User: The target is a PqqD family peptide modification chaperone from Lachnospiraceae.

Target sequence: MKKTEGYIVKRLEDEYLVLPTGKRTEEVNEVISLSETAGFIYLHAEEAENIDELAQIVGKEYGIDSSEVYEDVKSVVKTLQDKRILL

Starting nanobody, numbered sequentially along the chain: QVQLQESGGGLVQAGDSLRLSCAASGRIPSNFPAGWFRQAPGKEREFVAASVSGTTYADSVKGRFTISRNNAKNTVYLQMNSLKPEDTAVYYCVALLLPPGTSPATRIYRIYWGQGTQVTVSS

Predicted complex (target, then binder):
Amino acid sequence: MKKTEGYIVKRLEDEYLVLPTGKRTEEVNEVISLSETAGFIYLHAEEAENIDELAQIVGKEYGIDSSEVYEDVKSVVKTLQDKRILL
Amino acid sequence: QVQLQESGGGLVQAGDSLRLSCAASGRIPSNFPAGWFRQAPGKEREFVAASVSGTTYADSVKGRFTISRNNAKNTVYLQMNSLKPEDTAVYYCVALLLPPGTSPATRIYRIYWGQGTQVTVSS
Repeated sequence: MKKTEGYIVKRLEDEYLVLPTGKRTEEVNEVISLSETAGFIYLHAEEAENIDELAQIVGKEYGIDSSEVYEDVKSVVKTLQDKRILL
Repeated sequence: QVQLQESGGGLVQAGDSLRLSCAASGRIPSNFPAGWFRQAPGKEREFVAASVSGTTYADSVKGRFTISRNNAKNTVYLQMNSLKPEDTAVYYCVALLLPPGTSPATRIYRIYWGQGTQVTVSS
């Protein structure tokens, strides 16, 4: 899955901030805070072609079966696609 | 409505320090999330620093710049040390506020921009 250009991600203790930069600041007037897990999903989204593959990456990272994270991954991806931060 | 006014910009020599201030007024929480962006001549606006649940910085300024705040005065600061000619820019203060009717569980902040203050660093 592809990330939209013109965003930067900054890690804080318990969250990730997704901020517009460059020309994107002229089009987007929002900053999104992602939980630690949602931030991991976003950071690794380009390594997967679909939700199933991304859920496998997340499951491996957390040492759990991908079926246990599938709905969370799907929900995060949908939210980011609705905001056009993920394509 | 929120109003942000930056101050403290000016002309300095490379290696000098400056402290920018940003006074916030209007309907604003006492501990509001805040940040700084900058725009150098002929360049696009870029992120510099933010204070939300903690602080974070652009790689180009990390270790030299420090964002801080005085919540009693609704004021945000950017301490800029070891300034370089590359730091020459208009610096914009921002407030990051949740829209009315947005619950704390919906963490999507609207960006409110200040007018900007010019910092010029000569070699």

Advisor: All structures and binding outcomes here are computed predictions, with no affinity measurements behind them.

User: What does T55E do in the nanobody's CDR2?

Advisor: Predicted binding is unchanged, so the parent sequence stays. Thr55 only grazes the target's Leu12, and glutamate does the same, with no partner for its new charge.

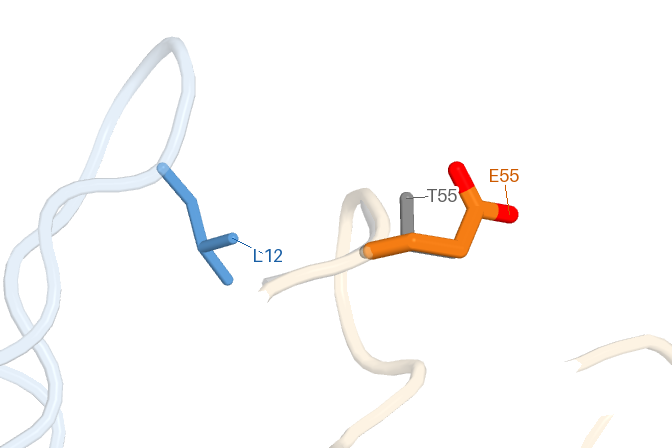
T55E beside target Leu12, with the old side chain in gray, the new one in orange and the target in blue. Only one of the repeated predictions is pictured each time, with dashes for its possible hydrogen bonds; the text counts only contacts that most of the models share.

User: How about I111L, in CDR3?

Advisor: It scores level with the parent sequence and is not kept. Leucine retains Ile111's backbone hydrogen bonding to target Asn29 and its packing against Asn29, Glu30 and Val31, but loses Pro20. Elsewhere, binder Ala105 gains a backbone bond to target Ser35, and binder Thr106 meets target Leu34 and Thr79, with no net benefit.

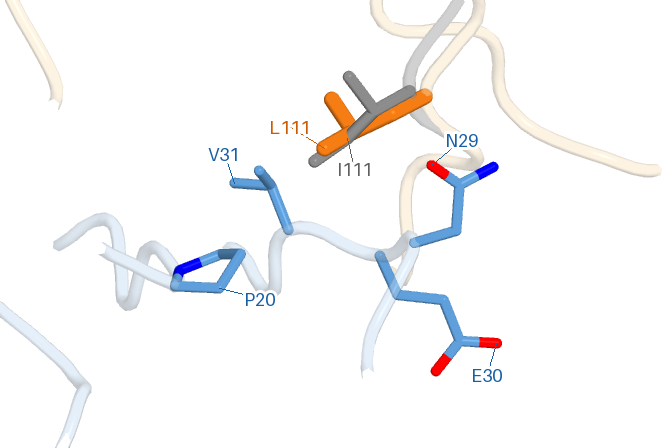
I111L with target Pro20, Asn29, Glu30 and Val31.

User: What happens with I108D, also in CDR3?

Advisor: The modelled interaction is about as strong as before, and isoleucine stays. Ile108 rests against the target's Glu30 and Ile32. Aspartate trades that packing for a salt bridge to target Lys83, while sitting near the like charge of Glu30. The gain and the costs plausibly cancel.

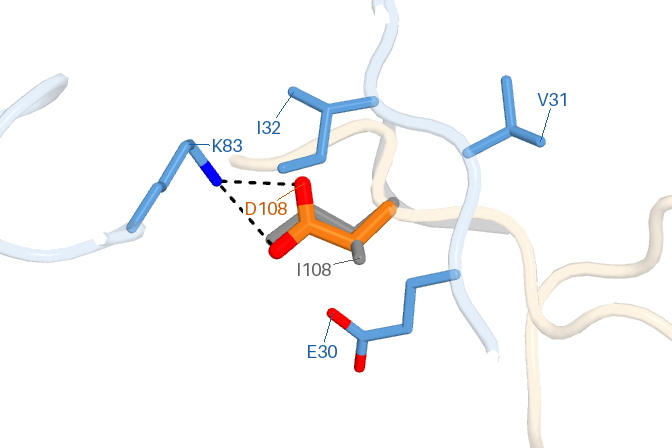
I108D with target Glu30, Val31, Ile32 and Lys83.

User: And L96Y, at the base of CDR3?

Advisor: This design is predicted to bind far worse. Both leucine and tyrosine lie against the target's Val31, so the contacts alone don't explain the drop. One possibility is that the site is particular about shape and accommodates a large, rigid ring poorly.

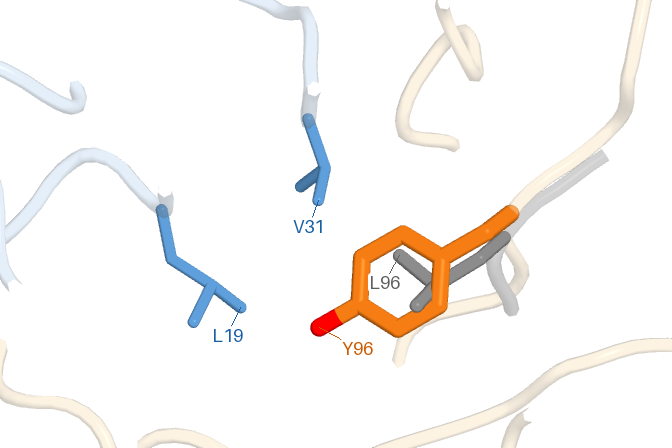
L96Y with target Leu19 and Val31.

User: Back in CDR2, what about T55S?

Advisor: Predicted binding is essentially the same, and the mutation is not adopted. Serine, like threonine, just brushes target Leu12. Around it, binder Val52, Ser53 and Gly54 pick up contacts with target Glu13, while Val52 leaves target Leu17, Ser53 leaves target Glu15, and binder Asp59 loses its salt bridge to target Lys10. CDR2 seems able to swap one set of contacts for another.

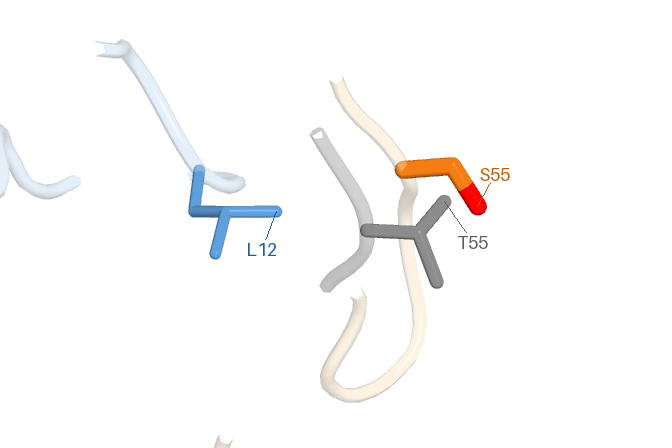
T55S beside target Leu12.

User: What does A58W do in the same loop?

Advisor: The modelled interaction gets much weaker. Ala58 is only just within reach of target Lys10, and tryptophan finds no lasting partner. Binder Tyr57 loses its backbone hydrogen bond to Lys10, Ser53 its bond to target Glu15, and framework Phe47 its contact with target Leu19, although binder Tyr109 gains target Ser33. The bulky ring probably disturbs how its neighbours sit.

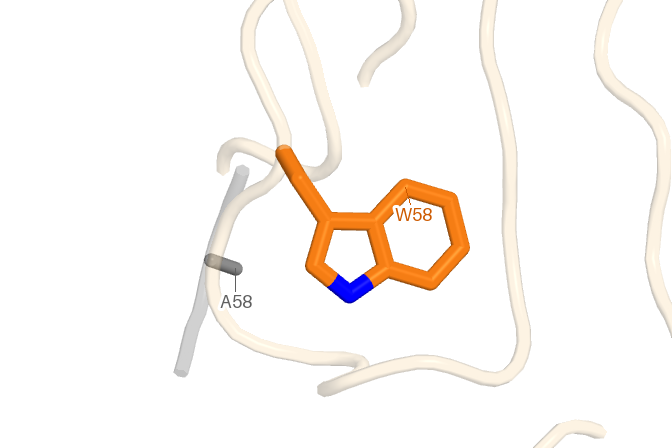
A58W, with the old binder laid onto the new pose and no target residue near enough to draw.

User: How does T102S, in CDR3, fare?

Advisor: It is predicted to bind better and becomes the parent sequence. Neither threonine nor serine holds a contact with the target here. Further along the binder, Ala105 gains a backbone hydrogen bond to target Ser35, and Thr106 settles against target Leu34 and Thr79. Removing a methyl group may let the loop lie more comfortably, but the same contacts appear with I111L without a benefit, so they cannot be the whole explanation.

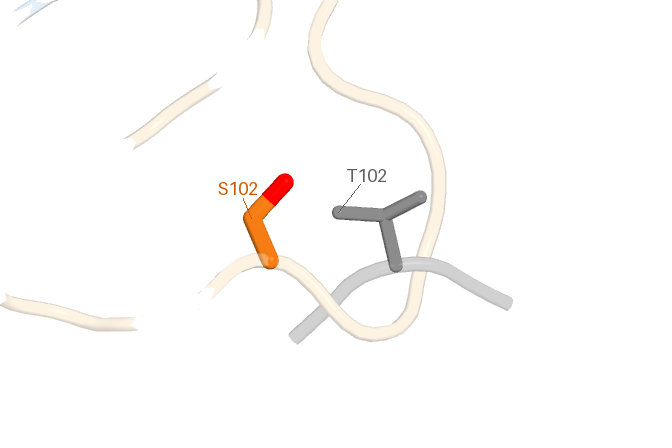
T102S, with the old binder laid onto the new pose and no target residue within drawing range.

User: With Ser102 in place, what does L96F do?

Advisor: It scores below the new parent sequence. Phenylalanine keeps leucine's contact with target Val31, so no lost partner accounts for the result. It lacks tyrosine's hydroxyl yet is still disfavored, which suggests a problem of fit rather than polarity alone.

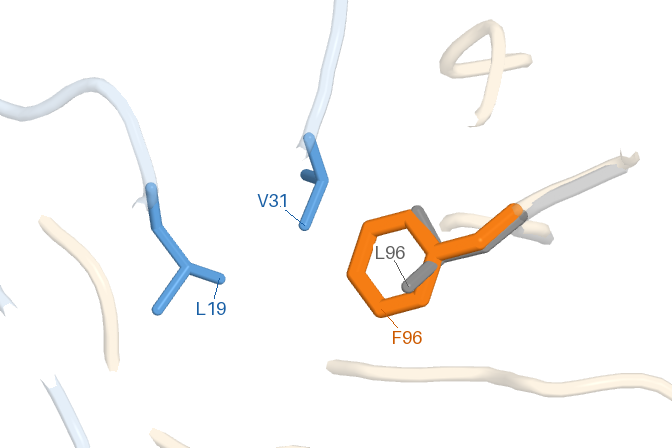
L96F with target Leu19 and Val31.

User: What about R107Y in CDR3?

Advisor: Predicted binding is reduced. Arg107 forms a salt bridge with target Glu15 and hydrogen-bonds to target Ser33, both backbone to backbone and through a further bond. Tyrosine keeps only the backbone pairing, and being neutral it cannot replace the salt bridge. The binder also loses Ala105's bond to target Ser35 and Thr106's contact with target Thr79.

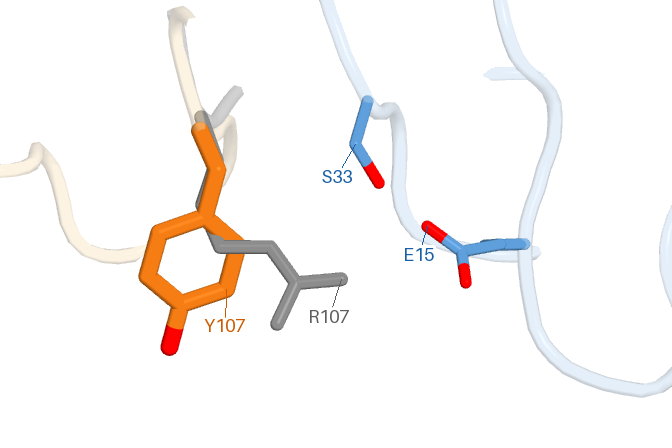
R107Y with target Glu15 and Ser33.

User: And R107G?

Advisor: That design is predicted to bind much worse. Again only the backbone pairing with target Ser33 survives. Binder Ala105 lets go of target Ser35, Thr106 of target Leu34, and framework Glu44 of the backbone of target Lys23. Beyond removing the charge, glycine probably makes this stretch of CDR3 too flexible.

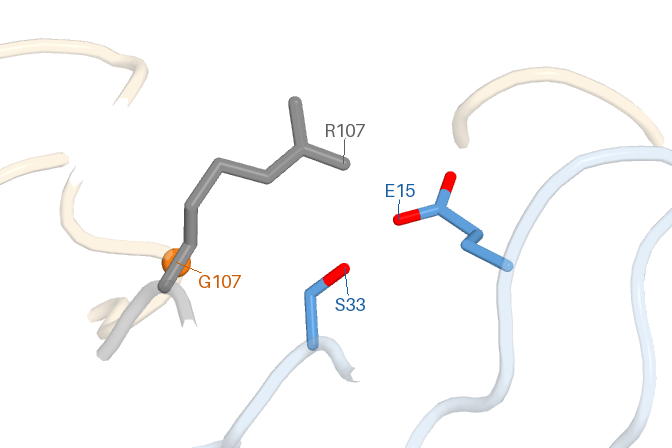
R107G with target Glu15 and Ser33.

User: What if the charge is reversed, with R107E?

Advisor: The modelled interaction gets weaker, though less so than with glycine. Glutamate preserves the backbone pairing with target Ser33 but loses the additional hydrogen bond and the salt bridge to target Glu15. The rest of the interface holds. Every replacement here gives up those same interactions, which points to arginine's long, positive side chain as the useful feature.

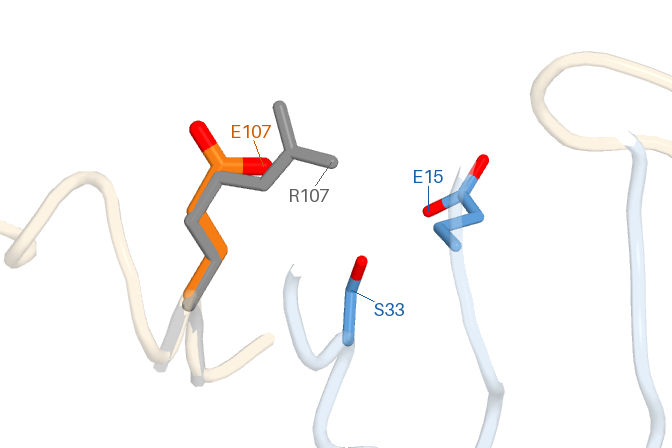
R107E with target Glu15 and Ser33.

User: How does L96I compare with the parent sequence?

Advisor: It scores far below. Isoleucine still touches target Val31, and framework Trp113 gains target Thr25. However, binder Glu44 loses its bond to target Lys23, Ser53 its bond to target Glu15, and Ile108 its packing with target Ile32. Isoleucine is the same size as leucine but branches closer to the backbone, so a change of shape may be shifting how the nanobody sits.

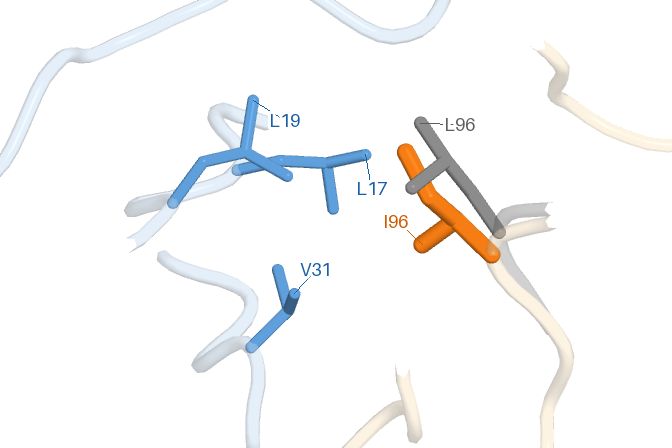
L96I with target Leu17, Leu19 and Val31, the old binder laid onto the new pose.

User: What is predicted for Y109L in CDR3?

Advisor: This mutation is expected to hurt a great deal. Tyr109 pairs its backbone with target Val31 and lies across both Val31 and Ser33. Leucine keeps the Val31 interactions but loses Ser33, against which binder Arg107 now packs. Binder Leu96 comes away from Val31, Ala105 from target Ser35, and Thr106 from target Leu34. The broad ring probably helps seat CDR3 along this target strand.

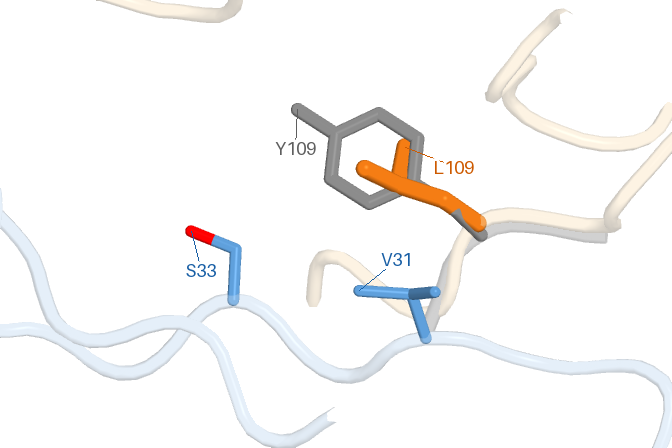
Y109L with target Val31 and Ser33.

User: What does T56D do in CDR2?

Advisor: Predicted binding is sharply reduced. Thr56 nestles against target Lys10 and Leu12. Aspartate forms a salt bridge with Lys10 but leaves Leu12, while binder Asp59 and Tyr57 lose their own bonds to that lysine and Ser53 loses its bond to target Glu15. New packing elsewhere, including binder Phe37 against target Leu19, does not compensate. The added acid seems to compete for a lysine that already has partners.

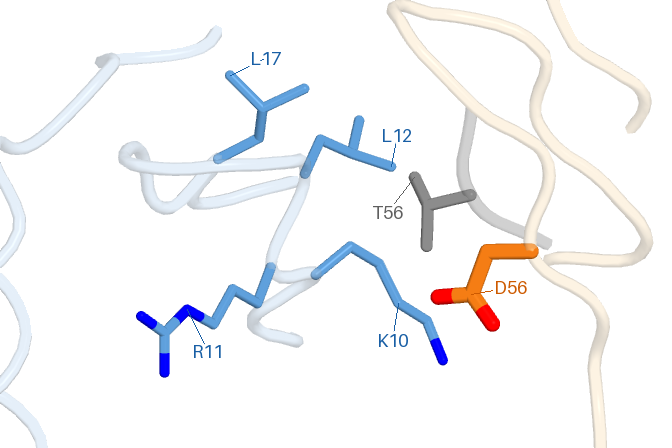
T56D with target Lys10, Arg11, Leu12 and Leu17.

User: And R110P, in CDR3?

Advisor: The design is predicted to bind far worse. Arg110 only skims target Asn29, and proline skims Asn29 and Glu30, so the contacts say little. On either side, binder Tyr109 and Ile111 make backbone hydrogen bonds to the target. Proline restricts the backbone and lacks an amide hydrogen, which could strain this strand-like segment even though those bonds persist.

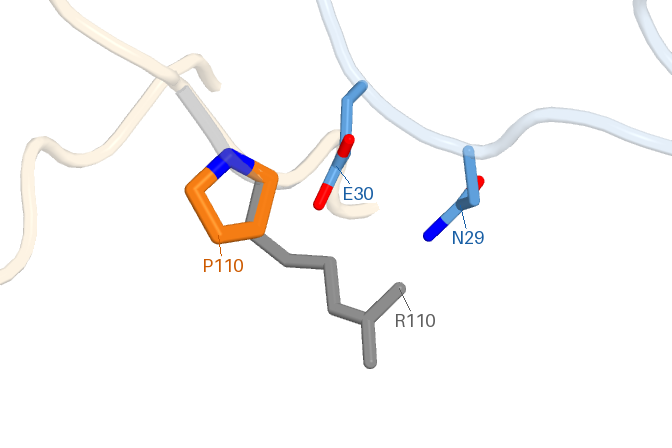
R110P with target Asn29 and Glu30.

User: What comes of P99I, in the same loop?

Advisor: Predicted binding is improved, and this design becomes the parent sequence, carrying Ser102 with it. Pro99 has no consistent contact with the target, whereas isoleucine leans against target Glu30, presumably along the nonpolar part of that residue. Binder Thr106 also reaches target Val76, although Glu44 loses its bond to target Lys23 and Tyr109 its packing with target Val31. The benefit could come from the new packing, from a less constrained backbone, or from both.

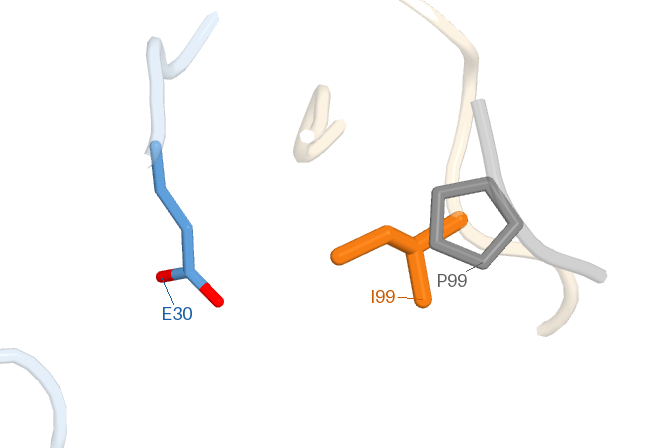
P99I beside target Glu30.

User: On that parent sequence, what does L96V do?

Advisor: The modelled interaction weakens. The shorter valine hardly reaches target Val31. Binder Arg107 loses a hydrogen bond to target Ser33 and Ile111 loses one to target Asn29, while Trp113 gains target Thr25. With larger, smaller and differently branched replacements all disfavored, the site appears to need leucine's particular reach and shape.

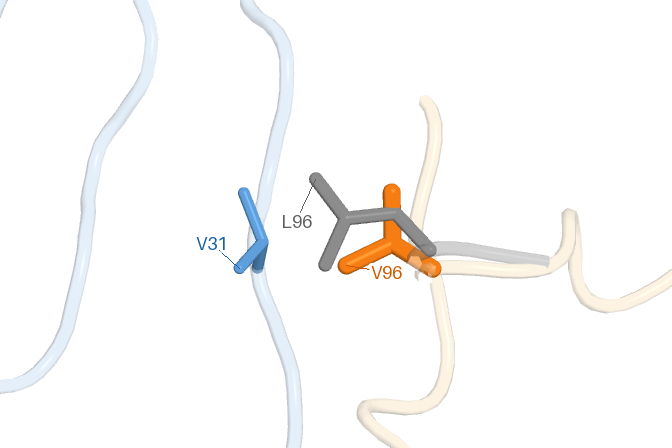
L96V beside target Val31.

User: How about T106P in CDR3?

Advisor: It is expected to hurt. Thr106 fits against Leu34 on a target strand and Val76 and Thr79 on a target helix. Proline keeps Thr79 and picks up Ile32, but gives up Leu34 and Val76. Binder Ala105 also loses its backbone bond to target Ser35, and Ile108 its contact with target Lys83. The ring likely bends the loop out of its close fit.

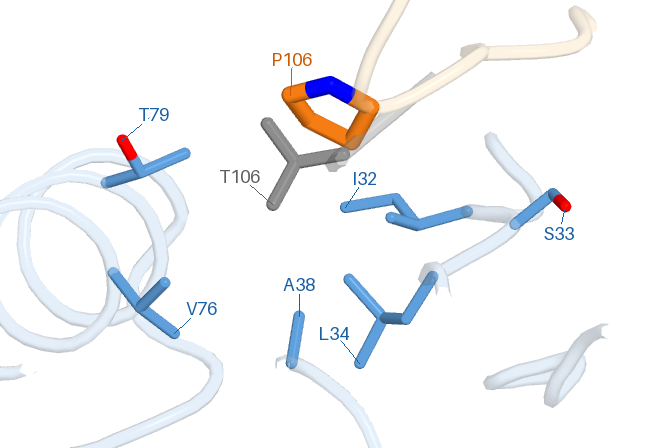
T106P with target Ile32, Ser33, Leu34, Ala38, Val76 and Thr79.

User: And A105E, next door?

Advisor: Predicted binding is about the same, so alanine stays. Glutamate keeps Ala105's backbone pairing with target Ser35 and adds a hydrogen bond to the same residue. That bond may do little more than replace one with water.

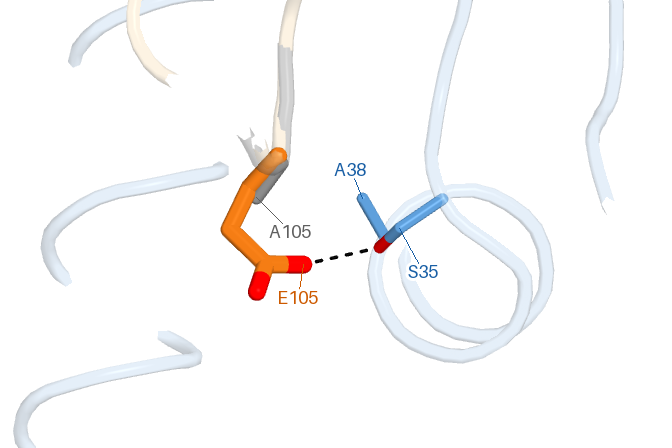
A105E with target Ser35 and Ala38.

User: Which design is best overall?

Advisor: The one carrying T102S and P99I. It is predicted to bind far better than the starting nanobody, and its interface is modelled with confidence.

Final sequence: QVQLQESGGGLVQAGDSLRLSCAASGRIPSNFPAGWFRQAPGKEREFVAASVSGTTYADSVKGRFTISRNNAKNTVYLQMNSLKPEDTAVYYCVALLLIPGSSPATRIYRIYWGQGTQVTVSS

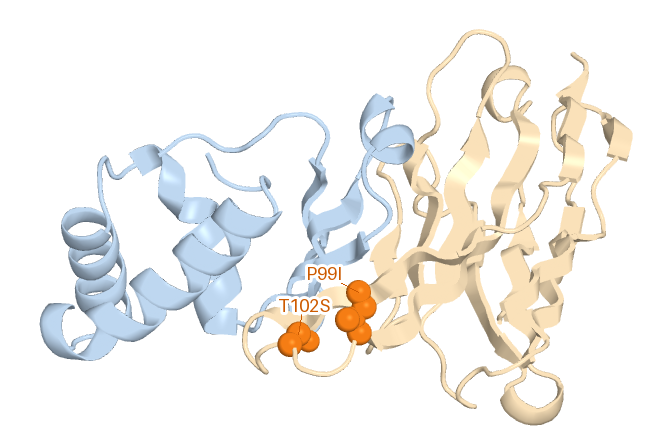
The final complex, with the target in pale blue, the binder in pale orange and the side chains changed from the start, Ile99 and Ser102, as orange spheres.

User: So what does this target want from a binder?

Advisor: The predictions favor a CDR3 that runs along the target from Asn29 to Ser35, with backbone hydrogen bonds from binder Ile111, Tyr109, Arg107 and Ala105 to target Asn29, Val31, Ser33 and Ser35 respectively. On the binder, they favor arginine at 107 for target Glu15, tyrosine at 109 over target Ser33, leucine at 96 against target Val31, and threonine at 106 between the target's strand and helix. Isoleucine at 99 adds packing against target Glu30, while serine at 102 seems to help indirectly.

A second patch centers on target Lys10, held by binder Phe47, Thr56, Tyr57 and Asp59. There the predictions favor keeping threonine at 56 and a small residue at 58. Binder positions 55, 105, 108 and 111 tolerate the substitutions tried, without gain.

The changes to avoid, on these predictions, are proline at binder positions 106 or 110, aromatic or beta-branched residues at 96, leucine at 109, loss of Arg107, bulk at 58 and an acid at 56. A new salt bridge or hydrogen bond is not enough on its own to improve predicted binding, and the gains here come from CDR3 positions that start with no firm hold on the target.